Engineer: The site mixes charged side chains with small hydrophobic patches, mostly on helices. How does a nanobody cover the greasy parts while accommodating the charges? The target is an HTH gntR-type domain-containing protein from the Terrabacteria group.

Target sequence: MSGTVHPDNKPLFIQIKEKIEDQIVNDLLLEGEQVPSTTQLSQFYKINHITVLKGINLLVDAGLIYKKRGVGMFVAEGAKEMLLRTRKSAFAEHYVVPMVQEADKLGLSTDELFQIITQLKGSDPHES

Starting nanobody: QVKLEESGGGLVQAGGSLRLSCAASGSTSDLLSTGWFRQAPGKEREFVADINSEYGITYYADSVKGRFTIYRDNYKNTVYLQMNSLKPEDTAVYYCNAVLREYYTQYWGQGTQVTVSS

Folding the sequences together gives this model.
């Protein structure tokens, strides 16, 4: 996960939201663990406090983190499972549907698609 | 705003069946998914099943796979959970959950009790 944000792609507060979600999904922030403060996030990502708070509030509204008054912010119970469910539903719509539609245009069979997928998953660059 | 109303819970013998319903109202045109979580007393809320709103793609927790079926009635804006071969460990409050496409905002129903007696 890069400490750099991409100002040309998405609103910065969405990018902050997604970076925290990625840390939860990748077990870099565990359930019940304290989330870095708005000041720490602002310094690390080099964006202002108001923008960080905006992204944080989206995570709170989704039930992925919660605030303890006077203590800080914490990863909510069940947050990773909730994120994975949302991501799997979004993954199908954003990636699989377009892939199948393009495969139909190219005349690729289901077997040919499975062969491509199998080779790609077997060649993960982090696999040694 | 989305409002979710669950129904269909109750008491049933082990091996029996129930069908839960979740009727969504309000601003439902931006739904990404609707699904079910459950929570037994003293335990964490856990995922059961969900269905993608646009394409109907479904996902199931391993513990319910083959026994539970989630499906949707597009005309009634309602999602159903057919629960077959019920076991005592399925006893829980079942909560409907809806996720919007925009920022993945989530809405929860109030829950419906399912009790499976041995």
């Amino acid at each position: 996960m890069s400490g750099t944000v991409h100002p040309d792609n998405k609103p910065l507060f969405i990018q902050i939201k997604e970076k925290i979600e990625d840390q939860i999904v990748n077990d870099l922030l565990l359930e019940g663990e304290q989330v870095p403060s708005t000041t720490q996030l602002s310094q690390f990502y080099k964006i202002n406090h108001i923008t960080v708070l905006k992204g944080i509030n989206l995570l709170v509204d989704a039930g992925l983190i919660y605030k303890k008054r006077g203590v800080g912010m914490f990863v909510a119970e069940g947050a990773k499972e909730m994120l994975l469910r949302t991501r799997k539903s979004a993954f199908a719509e954003h990636y699989v549907v377009p892939m199948v539609q393009e495969a139909d245009k190219l005349g690729l069979s289901t077997d040919e698609l499975f062969q491509i997928i199998t080779q790609l998953k077997g060649s993960d660059p982090h696999e040694s | 705003q989305v409002k979710l109303e669950e129904s269909g819970g109750g008491l049933v013998q082990a091996g029996g069946s129930l069908r839960l319903s979740c009727a969504a109202s309000g601003s439902t045109s931006d739904l990404l998914s609707t699904g079910w979580f459950r929570q037994a007393p003293g335990k964490e809320r856990e995922f059961v099943a969900d269905i993608n709103s646009e394409y109907g793609i479904t996902y199931y927790a391993d513990s319910v796979k083959g026994r539970f079926t989630i499906y949707r009635d597009n005309y009634k804006n309602t999602v159903y959970l057919q629960m077959n071969s019920l076991k005592p460990e399925d006893t829980a409050v079942y909560y409907c959950n809806a996720v919007l496409r925009e920022y993945y905002t989530q809405y929860w129903g109030q829950g419906t009790q399912v009790t499976v007696s041995s």

Analyst: That takes a position-by-position look. Every structure here, and every verdict on whether binding strengthens, weakens or holds, is computed rather than measured. Numbering is sequential along each chain, not an antibody scheme.

Engineer: With the starting nanobody as the baseline, what do Leu32→Tyr and Ser33→Gly do in CDR1? Leu32 rests on the target's Ala90 and Glu93, and Ser33 grazes its Ser89.

Analyst: Predicted affinity falls. Tyr32 hydrogen-bonds to the backbone of target Ser89 and Ala90, while Gly33 makes no lasting contact. Glycine may loosen the loop, but the two effects can't be separated.

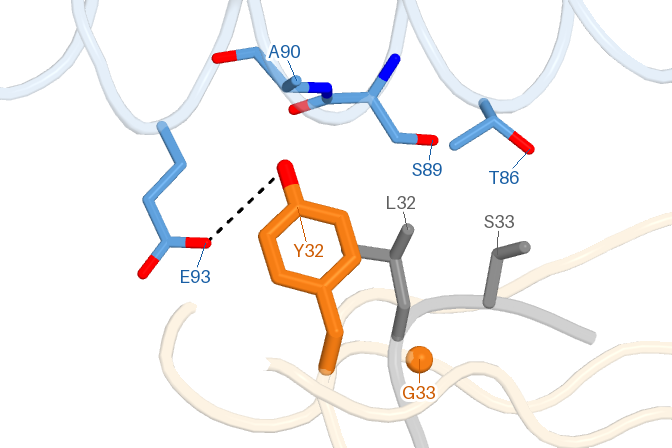
Leu32→Tyr and Ser33→Gly near target Thr86, Ser89, Ala90 and Glu93, with old side chains gray, new ones orange and target residues blue. Dashes in these pictures mark polar contacts in a single prediction; some don't hold up in repeat predictions, and the text doesn't count them.

Engineer: What about Ile57→Gly in CDR2 with Tyr103→Gln in CDR3? Ile57 brushes target Ala92, and Tyr103 lies against target Ile14.

Analyst: This mutant is predicted to bind far worse. No reliable complex emerges, so there are no contacts to interpret.

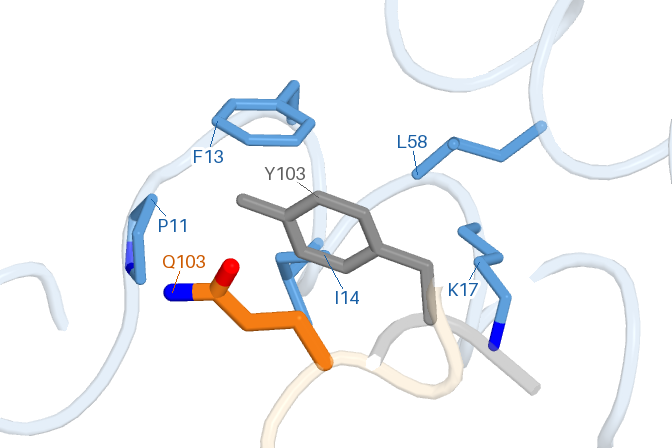
Tyr103→Gln near target Pro11, Phe13, Ile14, Lys17 and Leu58.

Engineer: And Ile57→Ala alone, at that light contact with Ala92?

Analyst: Predicted affinity falls sharply, again without a dependable binding geometry. So faint a contact doesn't explain that; isoleucine's bulk may support the shape of CDR2.

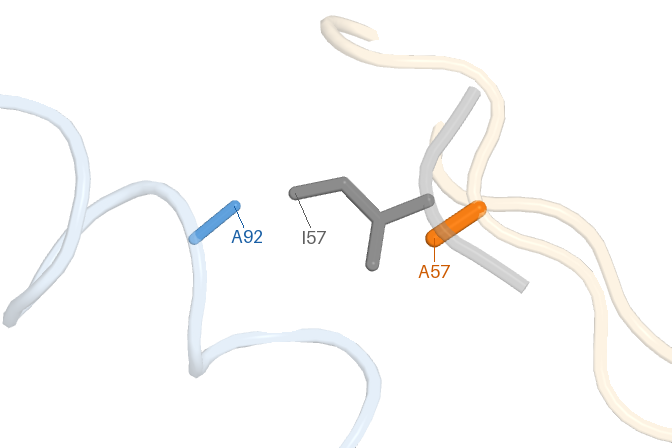
Ile57→Ala beside target Ala92.

Engineer: Thr105 in CDR3 has no stable contact with the target. What does Thr105→Ile do?

Analyst: Predicted affinity rises, making this the baseline. Ile105 just reaches target Leu58, and the binder's Gln106 now settles against target Ala62. A nonpolar side chain probably suits this hydrophobic patch.

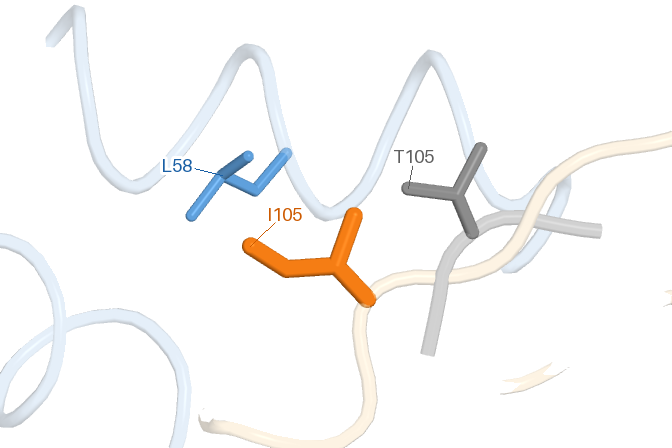
Thr105→Ile beside target Leu58.

Engineer: Take Asn52→Leu in CDR2 with Gln106→Ala. Asn52 hydrogen-bonds to target Glu93; Gln106 touches Ala62 and hydrogen-bonds to target Thr86.

Analyst: The pair is predicted to bind better, and both join the baseline. Those hydrogen bonds disappear, but Leu52 and the binder's Leu32 now press on target Ser89, and Ala106 still meets Ala62. Packing may be worth more here than hydrogen bonds that water can also supply, though neither substitution can claim the gain alone.

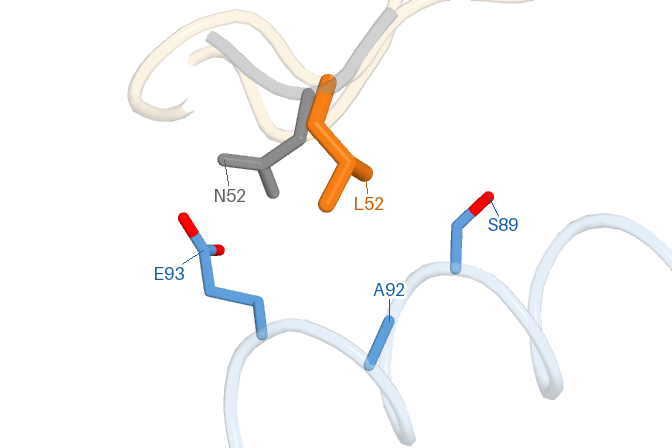
Asn52→Leu near target Ser89, Ala92 and Glu93.

Engineer: Tyr103 now covers target Lys10, Pro11 and Ile14, with a backbone hydrogen bond to Lys17. How does Tyr103→Ile fare?

Analyst: It is predicted to bind worse. Ile103 retains Ile14 and the hydrogen bond but loses Lys10 and Pro11, although the binder's Ile105 sits closer to Leu58. The broad ring seems to span more than isoleucine can.

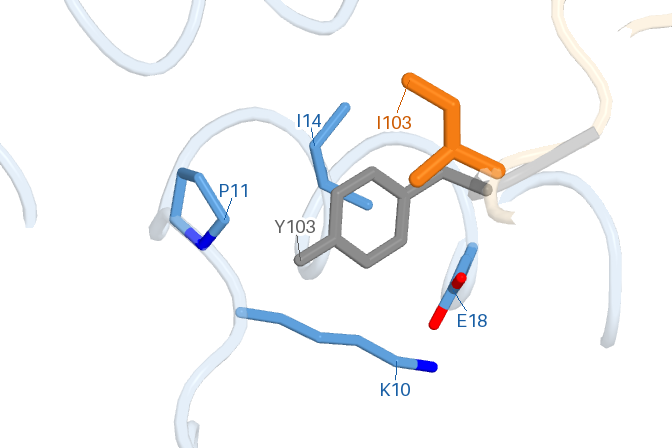
Tyr103→Ile near target Lys10, Pro11, Ile14 and Glu18.

Engineer: What of Ser33→Ala with Ala106→Trp? The old residues skim target Ser89 and touch target Ala62, respectively.

Analyst: Predicted affinity holds about level, so the baseline stands. Ala33 still skims Ser89, and Trp106 adds target Met82 to its Ala62 contact. There appears to be room for bulk, with no net reward in this pairing.

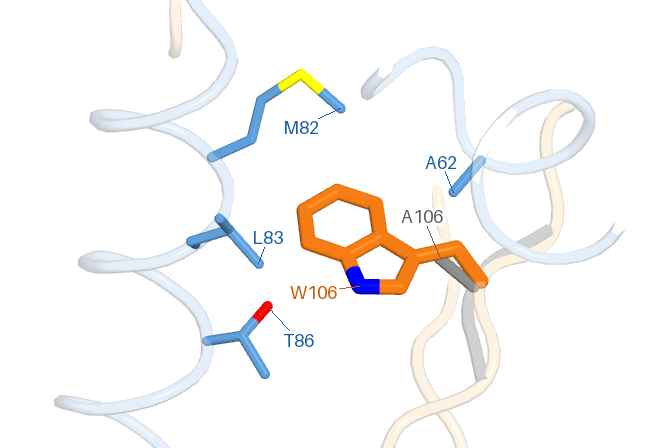
Ala106→Trp near target Ala62, Met82, Leu83 and Thr86.

Engineer: Glu54 in CDR2 lies at the edge of target Glu93. Does reversing its charge with Glu54→Lys matter?

Analyst: Predicted binding is essentially unchanged, and the substitution isn't kept. Lys54 is just as peripheral, probably too exposed to water for its charge to count.

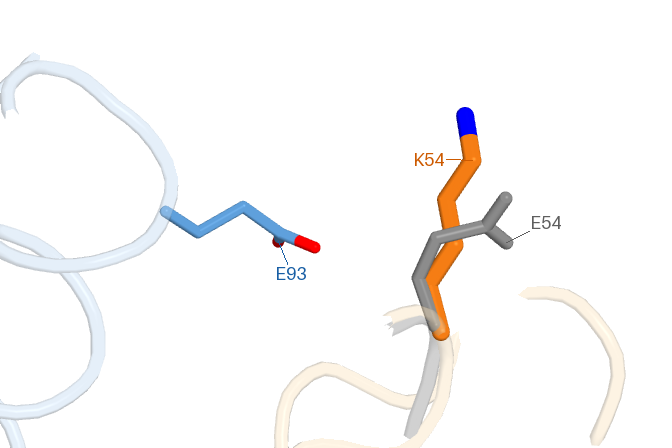
Glu54→Lys beside target Glu93.

Engineer: Consider Leu32→Asn with Tyr59→Ser. Leu32 contacts target Ser89, Ala90 and Glu93, while Tyr59 in CDR2 leans on target Arg85.

Analyst: Together they are predicted to bind worse. Asn32 only grazes those residues, and Ser59 trades packing for a hydrogen bond to Arg85. The binder's Val99 and Ile105 pick up target Thr86 and Ile14, but apparently don't make up for the packing lost at one or both positions.

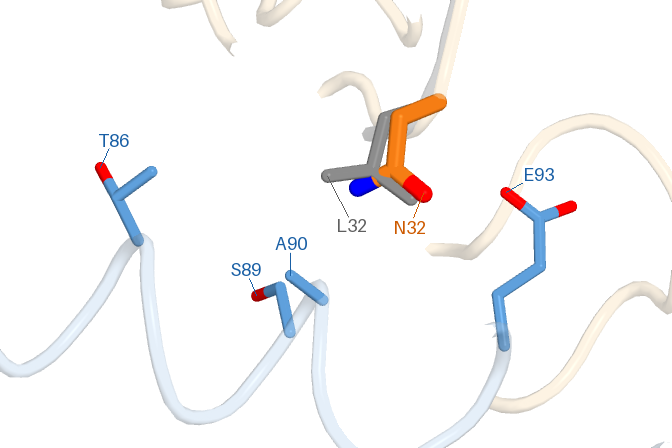
Leu32→Asn near target Thr86, Ser89, Ala90 and Glu93.

Engineer: How about Asp50→Thr with Leu52→Ile in CDR2? Asp50 forms a salt bridge with target Arg85 and a hydrogen bond with Ser89, which Leu52 also touches.

Analyst: Predicted affinity hardly moves, leaving the baseline in place. Ile52 stays on Ser89, Thr50 makes only glancing contacts, and the binder's Tyr59 slips off Arg85. The salt bridge seems dispensable in this combination, perhaps because pairing charges costs them their surrounding water.

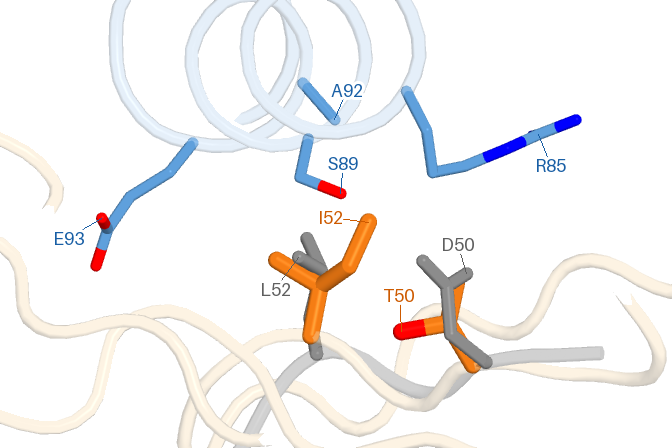
Leu52→Ile and Asp50→Thr near target Arg85, Ser89, Ala92 and Glu93.

Engineer: And Asp50→Phe with Arg101→Asn? Asp50 pairs with Arg85, and Arg101 in CDR3 forms a salt bridge with target Glu93.

Analyst: The mutant is predicted to bind much worse, with no trustworthy placement on the target. Phenylalanine may crowd a spot that accepts threonine, or losing both salt bridges may be too costly.

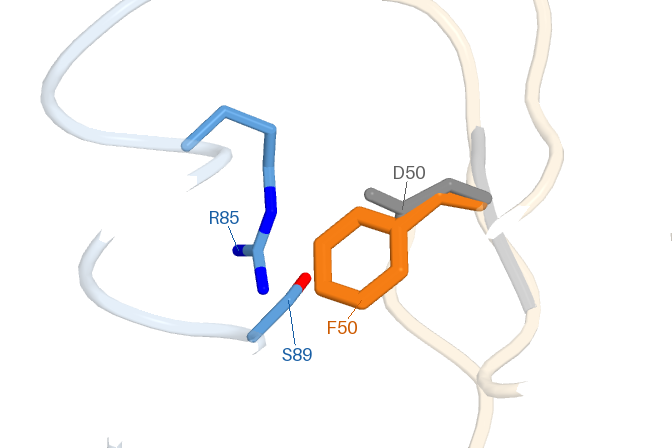
Asp50→Phe overlaid on the baseline's pose, near target Arg85 and Ser89.

Engineer: Thr34 in CDR1 makes no persistent target contact. What happens with Thr34→Met?

Analyst: Predicted affinity stays about the same, and Thr34 remains. Met34 doesn't engage the target either, which likely explains the indifference, though the binder's Arg101 loses its packing against Glu93.

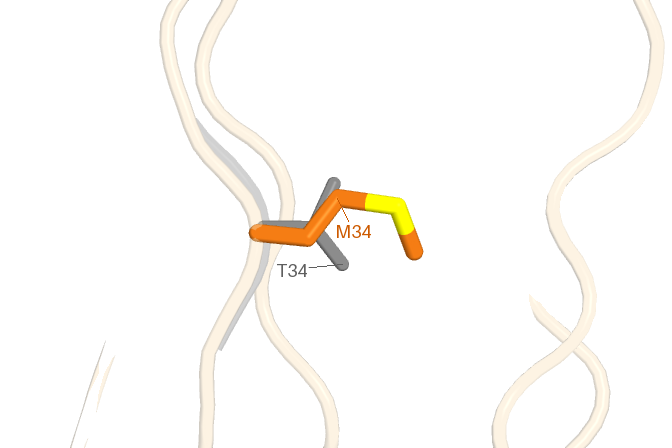
Thr34→Met, with no target residue close enough to draw.

Engineer: What if Tyr59→Ser accompanies Tyr104→Asp? Tyr59 rests on Arg85, and Tyr104 in CDR3 covers target Thr86 and Ala90.

Analyst: Down goes the predicted affinity. Ser59 hardly reaches Arg85, and Asp104 only brushes target Lys17, Thr86, Ala90 and His94. Other contacts shift too, with the binder's Phe37 moving from Met82 to Arg85. Lost aromatic packing is a plausible cause, but both mutants containing Ser59 carry another substitution, so its share is unknown.

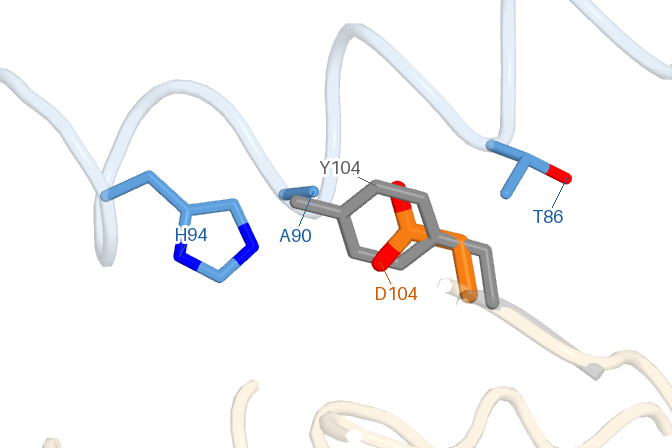
Tyr104→Asp near target Thr86, Ala90 and His94.

Engineer: Back at the ring over Lys10, Pro11 and Ile14, what does Tyr103→Glu do?

Analyst: Predicted affinity falls. Glu103 keeps Lys10, Ile14 and the backbone bond to Lys17, but loses Pro11 and brings negative charge near target Glu18. Isoleucine also gives up Pro11, so reduced coverage may be the shared cost, with repulsion added here.

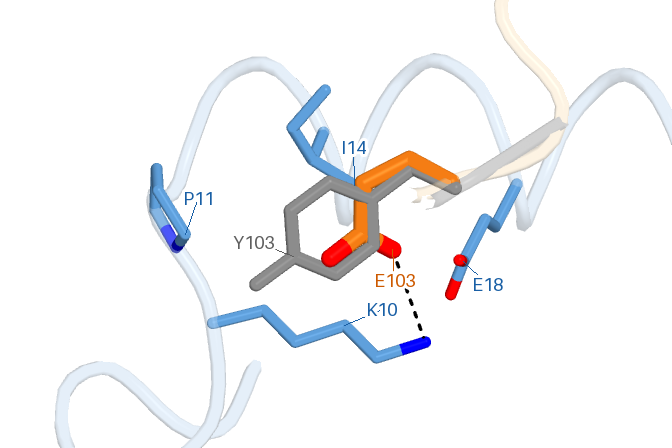
Tyr103→Glu near target Lys10, Pro11, Ile14 and Glu18.

Engineer: And Leu32→Met, where leucine meets Ser89, Ala90 and Glu93?

Analyst: It is predicted to bind about equally well, so leucine stays. Met32 holds Ser89 and Ala90 while releasing Glu93, suggesting that a similarly sized hydrophobic side chain suffices.

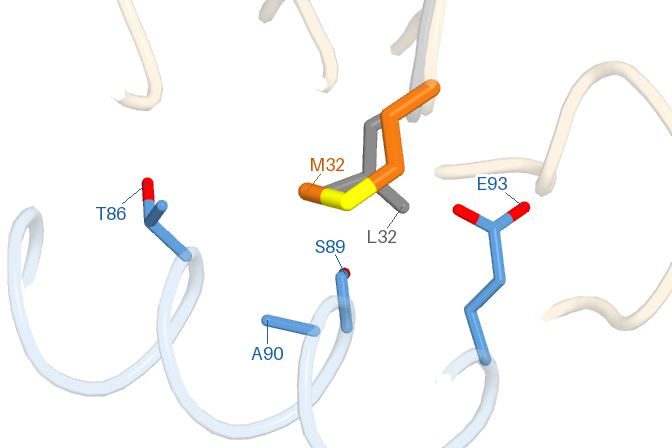
Leu32→Met near target Thr86, Ser89, Ala90 and Glu93.

Engineer: Ser33 makes only that faint contact with Ser89. What about Ser33→Thr?

Analyst: This mutant is predicted to bind better and becomes the baseline. Thr33 touches Ser89 just as lightly, so contacts don't explain the gain. Its branched side chain might steady CDR1.

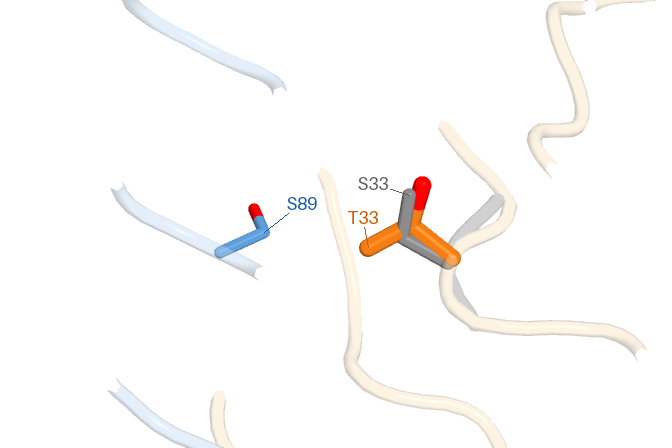
Ser33→Thr beside target Ser89.

Engineer: Which design comes out best overall?

Analyst: The one carrying Ser33→Thr, Asn52→Leu, Thr105→Ile and Gln106→Ala. It is predicted to bind far better than the starting nanobody, with a confidently modelled interface.

Final nanobody: QVKLEESGGGLVQAGGSLRLSCAASGSTSDLLTTGWFRQAPGKEREFVADILSEYGITYYADSVKGRFTIYRDNYKNTVYLQMNSLKPEDTAVYYCNAVLREYYIAYWGQGTQVTVSS

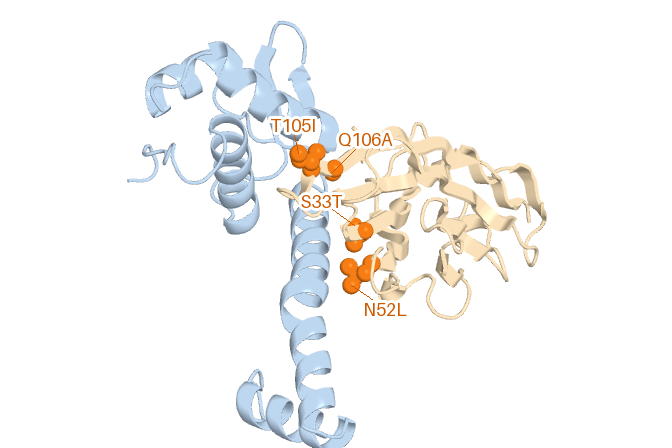
The whole final complex, with the target pale blue, the binder pale orange and side chains that differ from the start as orange spheres.

Engineer: So what does this target want from a binder?

Analyst: The predictions favor hydrophobic and aromatic coverage. That means medium-sized nonpolar side chains at binder positions 32 and 52 against target Ser89, tyrosine at 103 across Lys10, Pro11 and Ile14, isoleucine at 105 and threonine at 33. Ile57 matters despite its slight contact, while 106 appears to accept alanine or tryptophan.

Tyr59 on Arg85, Tyr104 on Thr86 and Ala90, and Arg101 paired with Glu93 look worth keeping, though none is changed alone. The framework's Phe37, Phe47 and Trp108 also contact Met82, Arg85 and Ala62, but go untested.

The predictions argue against shrinking Ile57, replacing Tyr103 with isoleucine or glutamate, trading packed side chains for small polar ones, and combining bulk at 50 with the loss of Arg101.